# Reshaping a nanobody against a DUF4286 family protein

A phenylalanine juts from a strand of the target, a DUF4286 family protein from Sodaliphilus pleomorphus, in a site that also takes in neighbouring strands, helices and loops. We follow a nanobody modelled on this site, making each mutant from the template, the best design so far. The structures and outcomes are all computed predictions, and none has been checked by experiment.

Target sequence: MIVFNTTFHVGEAHCQEFLAWLREEYVPRATAHGVLIHPRLHRIMGHRGADADGGVSYALQLEVASLGQLQRWNLAVGKDLMARMASRFGSRVVAFSTMMEKLEL

Starting nanobody: QVQLVESGGGLVQAGGSLRLSCAASGIIFSNYAMGWYRQAPGKERELVAGIQNFFGTTYYADSVKGRFTISRDNAKNTVYLQMNSLKPEDTAVYYCAAFGLDRGPKRYWGQGTQVTVSS

Here is the predicted structure of the unmutated complex.
């Protein structure tokens, strides 16, 4: 099982609008066909370093069975979601992603 | 120190082309999402194009779709913006930006390069 973690950095004045969009559009579309599942959202609590930039960061984690399924999801859904984010928020939101293997304790 | 250095700006005729480059240092480049932004006098800085650190996923502002192409070369720690079919409204200072894992959740900016498109 792979965890697809996307970290969003959001301009401070736009956090409520971004979270509403994330909950109402991004997550429902990202999980619509059961390829990516178990959405988890966290605010990254800052060291005072966020003070220089003024932004807030959120981590959204989704699970997927394989890299091949993630790549197909990205072509079918993920690219469109990034395009929608860019159209809605422009320079106010930026993101990067990390692919992690889920390990058992 | 993180440094982003843009180059390739200049004066170009409408309909012409330019290629911008941004050389990055002080980061693990392959871990960073990269982007180009622009700012015209009296306007807010706006997104032009972005390229993710995974699968090479790209995205564009509506105003540049089909005309501009973002790309990256991780071996050279460099991101590019190919600008075709340039219009006077593309005139701005263009900024490179980086956002990624190893320096915390913060966007780093270059100093900018001027692009001027004449009629």
């Amino acid at each position: 099982m792979i965890v697809f973690n996307t970290t969003f950095h959001v301009g401070e004045a736009h956090c409520q609008e971004f979270l509403a969009w994330l909950r109402e559009e991004y997550v429902p579309r990202a999980t619509a066909h059961g390829v990516l599942i178990h959405p988890r959202l966290h605010r990254i609590m800052g060291h005072r370093g966020a003070d220089a930039d003024g932004g807030v960061s959120y981590a959204l984690q989704l699970e997927v069975a394989s890299l091949g399924q993630l790549q197909r999801w990205n072509l079918a859904v993920g690219k469109d979601l990034m395009a929608r984010m860019a159209s809605r928020f422009g320079s106010r939101v930026v993101a990067f992603s990390t692919m992690m293997e889920k390990l058992e304790l | 120190q993180v440094q982003l250095v843009e180059s390739g700006g200049g004066l170009v005729q409408a309909g012409g082309s330019l290629r911008l480059s941004c050389a990055a240092s002080g980061i693990i480049f392959s871990n960073y999402a990269m982007g180009w932004y622009r700012q015209a006098p009296g306007k807010e800085r706006e997104l032009v194009a972005g390229i993710q650190n995974f699968f090479g996923t790209t995205y564009y502002a509506d105003s540049v779709k089909g005309r501009f192409t973002i790309s990256r070369d991780n071996a050279k720690n460099t991101v590019y913006l190919q600008m075709n079919s340039l219009k006077p409204e593309d005139t701005a200072v263009y900024y490179c930006a980086a956002f990624g894992l190893d320096r915390g959740p913060k966007r780093y900016w270059g100093q900018g390069t001027q692009v001027t498109v004449s009629s």

Numbering runs sequentially along each chain, without an antibody scheme. At the start, the nanobody's CDR3 covers the target's strands around Phe96, CDR2 reaches the helices, and the framework meets the loop at target Ser91.

## 1. P105H

With P105H, predicted binding comes out about equal to the template's. In CDR3, Pro105 rests on target Ser57 and forms a backbone hydrogen bond to target His9. Histidine exchanges these for packing against target Ile44 and His47, apparently an even trade. The template stays.

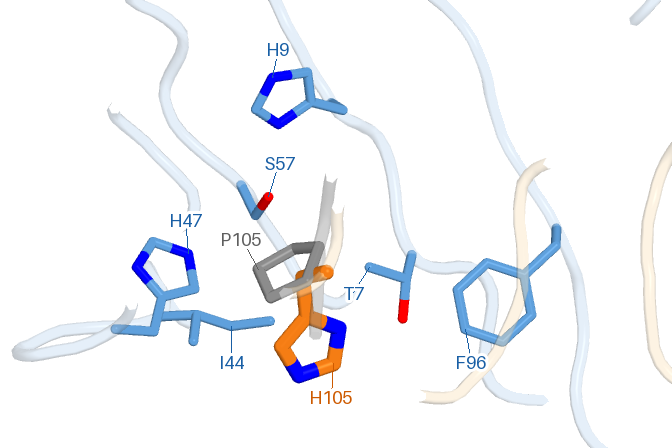
P105H, with the old side chain gray, the new one orange, and target residues including His9, Ile44 and His47 blue. Each close-up shows one of several predicted models, with close polar atoms joined by dashes; the text follows the consensus of the predictions, so the two can differ.

## 2. T57R

T57R is predicted to give a far worse binder. In CDR2, Thr57 hydrogen-bonds to target Asn74 and lies against target Lys79 and Met82. Arginine keeps all three partners, so the contacts do not explain the drop. Its bulk, or its charge beside a lysine, may be responsible.

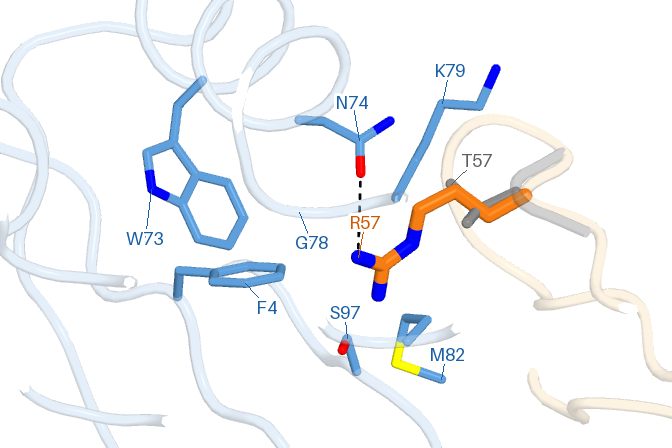
T57R beside target Asn74, Lys79 and Met82.

## 3. G100A+L101V

Against the target, G100A+L101V makes for a worse predicted binder. In CDR3, Ala100 presses on target Phe96, which glycine only grazes, while position 101 leaves that ring for target Thr7. Binder Ala33 also loses the ring, and binder Pro105 its hydrogen bond. Either swap could be responsible.

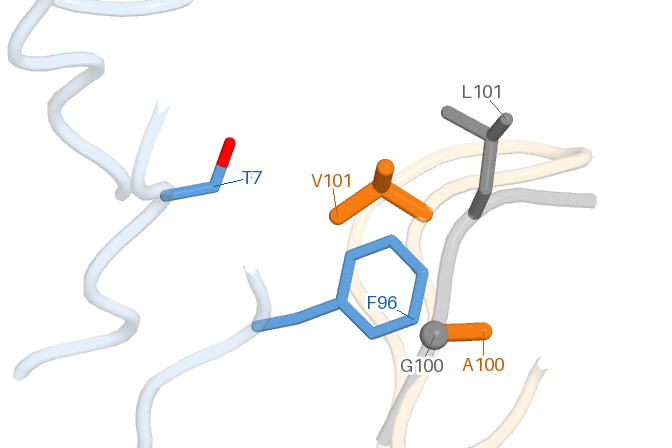
G100A+L101V near target Thr7 and Phe96.

## 4. F55Q

For F55Q, the computed call is far worse. Phe55 of CDR2 nestles among target Leu70, Gln71, Asn74 and Met99. Glutamine instead hydrogen-bonds to Asn74 and meets target Lys79 and Met82. The nanobody shifts, losing framework contacts with target Ala86 and Ser91, which suggests that the hydrophobic ring anchors it.

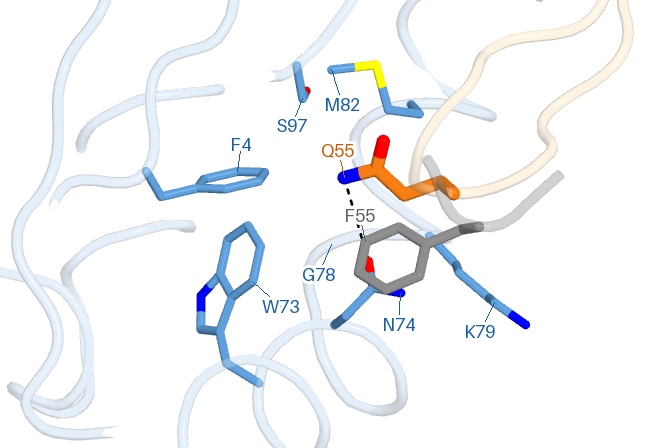
F55Q near target Asn74, Lys79 and Met82, with the old binder overlaid on the new pose.

## 5. P105Y

The P105Y mutant is predicted to bind more strongly. Tyrosine leaves target Ser57 but keeps the backbone bond to target His9, and spreads across target Thr7, Ile44, His47 and Phe96. Broader packing with that bond intact may be its advantage over histidine. Binder Phe55 also gains target Leu67. This mutant becomes the template.

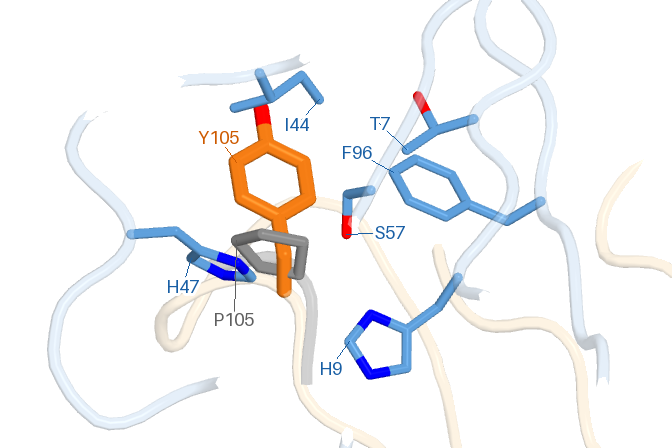
P105Y among target Thr7, His9, Ile44, His47 and Phe96.

## 6. F54L

With F54L, modelled binding comes out stronger than the template's. Phe54 of CDR2 touches target Ser97 and Met99; leucine keeps both and adds target Phe4 and Thr98. A branched side chain may fit these strands better than a flat ring. Binder Arg107 also gains a salt bridge to target Asp53. The template now carries F54L+P105Y.

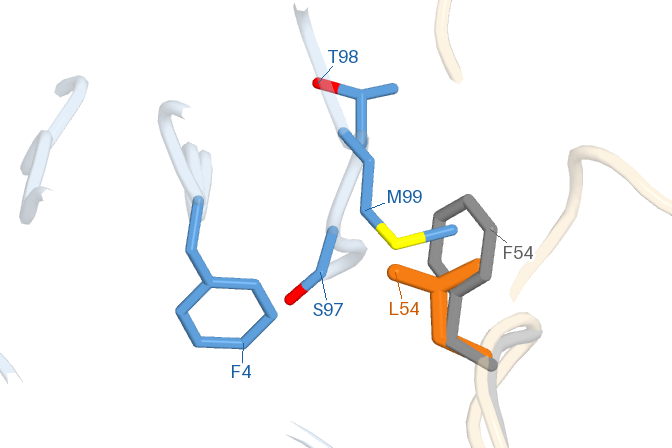
F54L against target Phe4, Ser97, Thr98 and Met99.

## 7. K106R

K106R is predicted to be a neutral change. At this CDR3 position, lysine and arginine both lean on target Asp51, preserving the charge and the contact. The template keeps lysine.

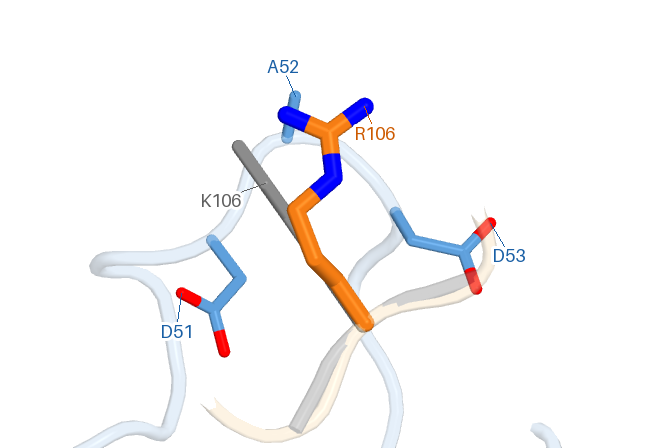
K106R beside target Asp51, Ala52 and Asp53.

## 8. T57K

Against the target, T57K makes for a far worse predicted binder. The mutant cannot be placed reliably, so there are no contacts to compare with threonine's. Together with T57R, this suggests that long, positive side chains are ill suited beside target Lys79.

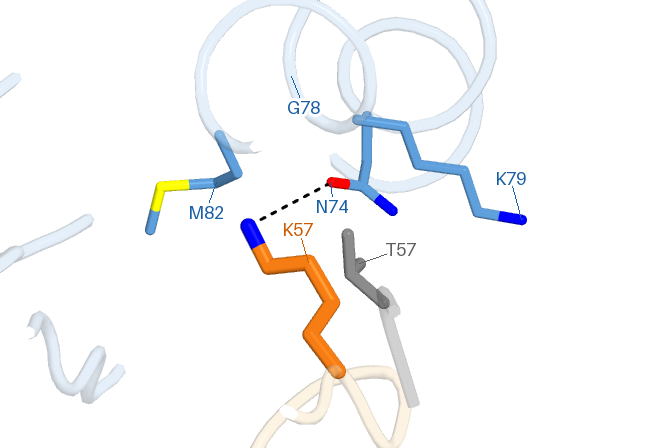
T57K near target Asn74, Lys79 and Met82.

## 9. A33K

For A33K, the computed call is worse. Ala33 of CDR1 touches target Phe96, and lysine extends that contact to target Val94 and Ala95. Placing a charge against these nonpolar residues probably costs more than the extra packing returns.

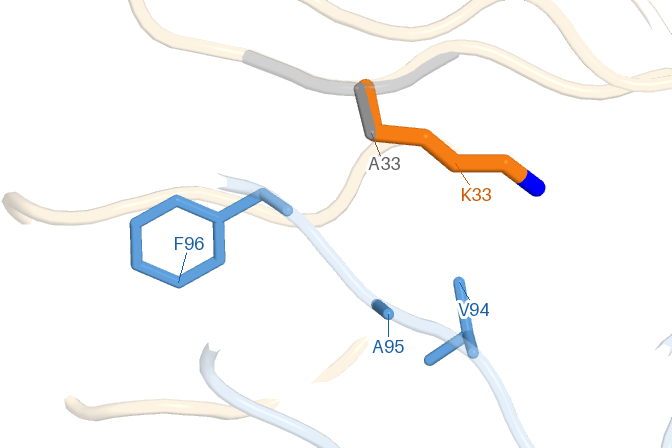
A33K against target Val94, Ala95 and Phe96.

## 10. F55S

The F55S mutant is expected to bind far less strongly. The template's ring lies along target Leu67, Leu70, Gln71 and Asn74, whereas serine yields no dependable model of the complex. A small polar group presumably cannot cover this stretch of helix.

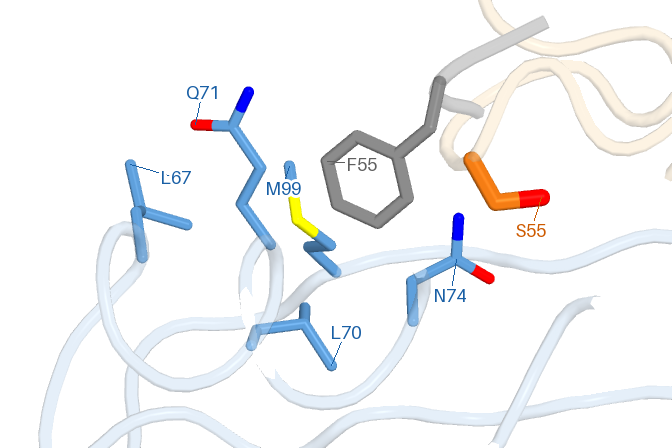
F55S near target Leu67, Leu70, Gln71 and Asn74.

## 11. L54R+F55Y

With L54R+F55Y, predicted binding comes out far weaker than the template's. Binder Arg54 gives up leucine's strand packing and finds no lasting partner. Binder Tyr55 leaves the helix to touch target Met99 and hydrogen-bond to its backbone. Nearby, binder Gln52 and Asn53 lose their hydrogen bonds to the target backbone. Much of CDR2 is disturbed, though neither swap can be singled out.

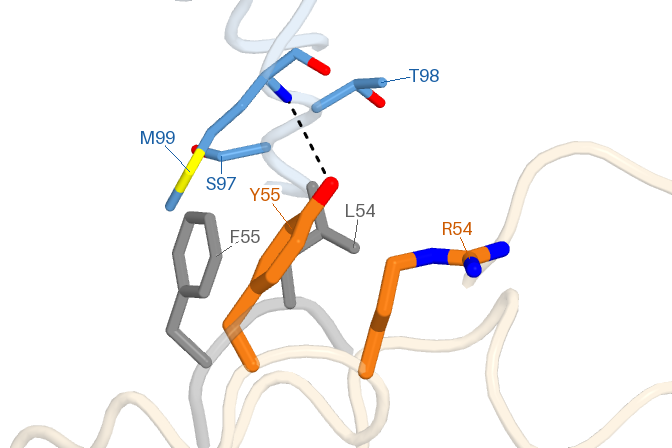
L54R+F55Y near target Ser97, Thr98 and Met99, with the old binder overlaid on the new pose.

## 12. L101E+Y105P

L101E+Y105P is predicted to give a better binder. Glutamate, like leucine, rests on target Phe96. The restored proline touches target Thr7, Ile44 and Ser57, giving up target His47, Phe96 and the bond to His9. Binder Arg107 trades its links to target Asp53 and Ser91 for a backbone-to-backbone hydrogen bond with target Ala50 and a salt bridge with target Asp51. This new grip may explain the gain, but the credit belongs to the pair. Both swaps enter the template.

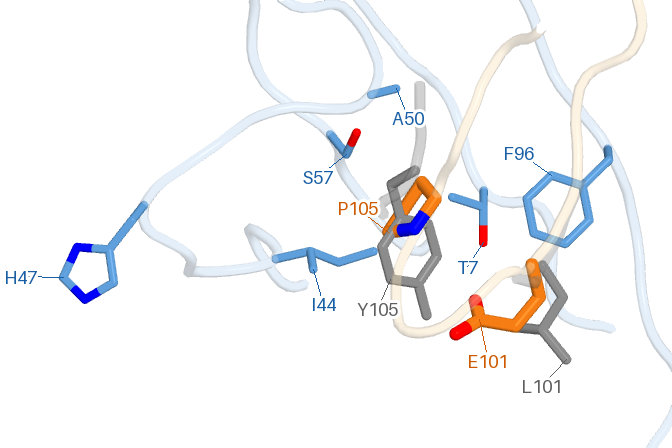
L101E+Y105P among target Thr7, Ile44, Ala50, Ser57 and Phe96.

## 13. N53L

Against the target, N53L makes for a worse predicted binder. Asn53 of CDR2 hydrogen-bonds to the backbone of target Ser97. Leucine's side chain cannot do so and settles on nothing. New contacts elsewhere, with target Thr98 and Met99, apparently fail to compensate.

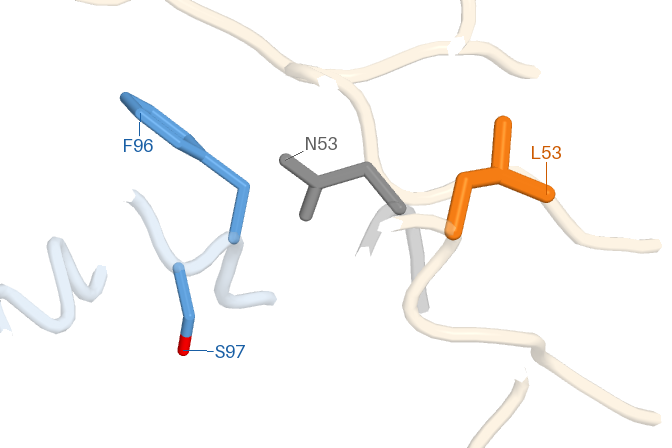
N53L beside target Phe96 and Ser97.

## 14. F55M

For F55M, the computed call is no real difference. Methionine keeps target Leu70, Gln71 and Asn74, and exchanges target Leu67 for Phe4. Hydrophobic bulk therefore seems to matter more here than aromaticity. The template keeps phenylalanine.

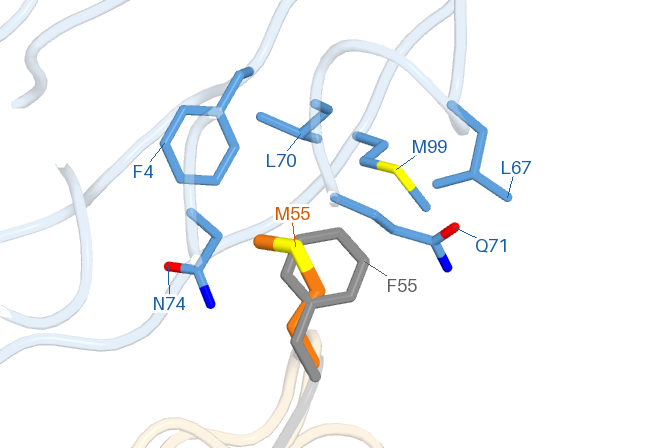
F55M among target Phe4, Leu67, Leu70, Gln71 and Asn74.

## 15. F55L+Y59K

The F55L+Y59K mutant is expected to bind far less strongly. Leucine keeps target Leu70 and Asn74 and gains Phe4, but loses Leu67 and Gln71. Further along CDR2, Lys59 retains tyrosine's partners, target Met82 and Ala86, while framework contacts with target Ala86, Ser87 and Ser91 disappear. Charge on this nonpolar patch is a plausible cause, but neither swap is tried alone.

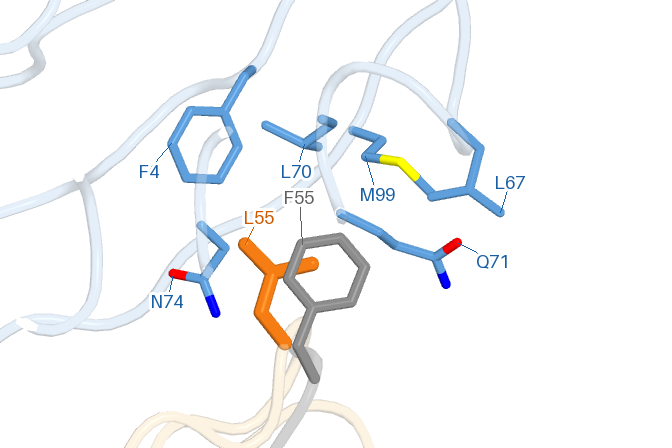
F55L near target Phe4, Leu70 and Asn74.

## 16. Y59D+G100A

With Y59D+G100A, modelled binding comes out far weaker than the template's. The short aspartate keeps target Ala86 but loses target Met82, and alanine again presses on target Phe96. Binder Arg107 loses its bonds to target Ala50 and Asp51. Reduced helix coverage and a crowded CDR3 could both contribute.

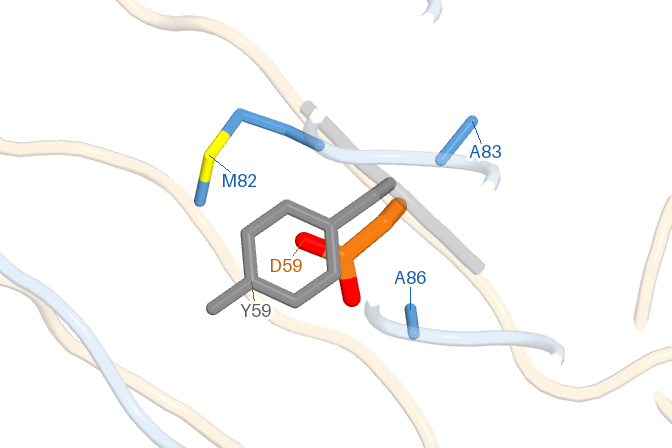
Y59D beside target Met82, Ala83 and Ala86.

## 17. G100I

G100I is predicted to give a far worse binder. Glycine skims target Phe96, yet the larger isoleucine makes no consistent contact. Binder Arg107 exchanges its bond to target Ala50 for one to target Ser91, and binder Leu47 and Thr57 lose target Ser91 and Met82, respectively. The loop may need glycine's small size or backbone freedom.

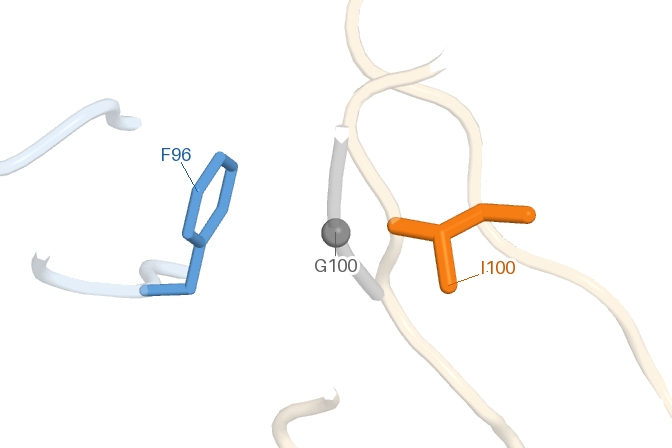
G100I beside target Phe96.

## What this target wants

The best design is mutant 12, predicted to bind far better than the start. With proline restored at position 105, it differs only by F54L+L101E.

Final nanobody: QVQLVESGGGLVQAGGSLRLSCAASGIIFSNYAMGWYRQAPGKERELVAGIQNLFGTTYYADSVKGRFTISRDNAKNTVYLQMNSLKPEDTAVYYCAAFGEDRGPKRYWGQGTQVTVSS

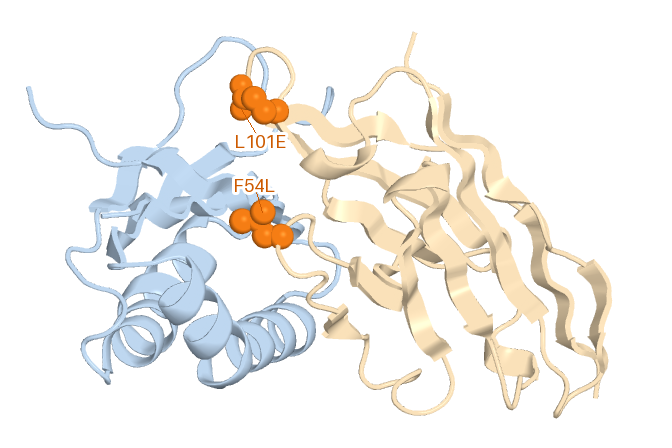
The final complex, with the target pale blue, the binder pale orange, and the F54L+L101E side chains as orange spheres.

In CDR2, the predictions favor leucine at 54 against the strands and a large hydrophobic residue, phenylalanine or methionine, at 55 against the helix. Around them, they favor the compact hydrogen-bonding side chains of binder Asn53 and Thr57. Tyrosine at 59 also looks preferable, though only paired swaps support this.

Around target Phe96, they favor keeping binder Ala33 and Gly100 small. Tyrosine at 105 helps alongside binder Leu101, but Glu101 with Pro105 does better, with binder Arg107 gripping the loop at target Asp51. Binder Phe99 and the framework's Tyr37, Arg45, Leu47 and Asp62 also carry the modelled interface, although, like Arg107, they are never varied.

The predictions disfavor lysine at binder position 33, long positive side chains at 57, leucine at 53, glutamine or serine at 55, and bulk at 100. Less certainly, they also disfavor arginine at 54 and either charge at 59.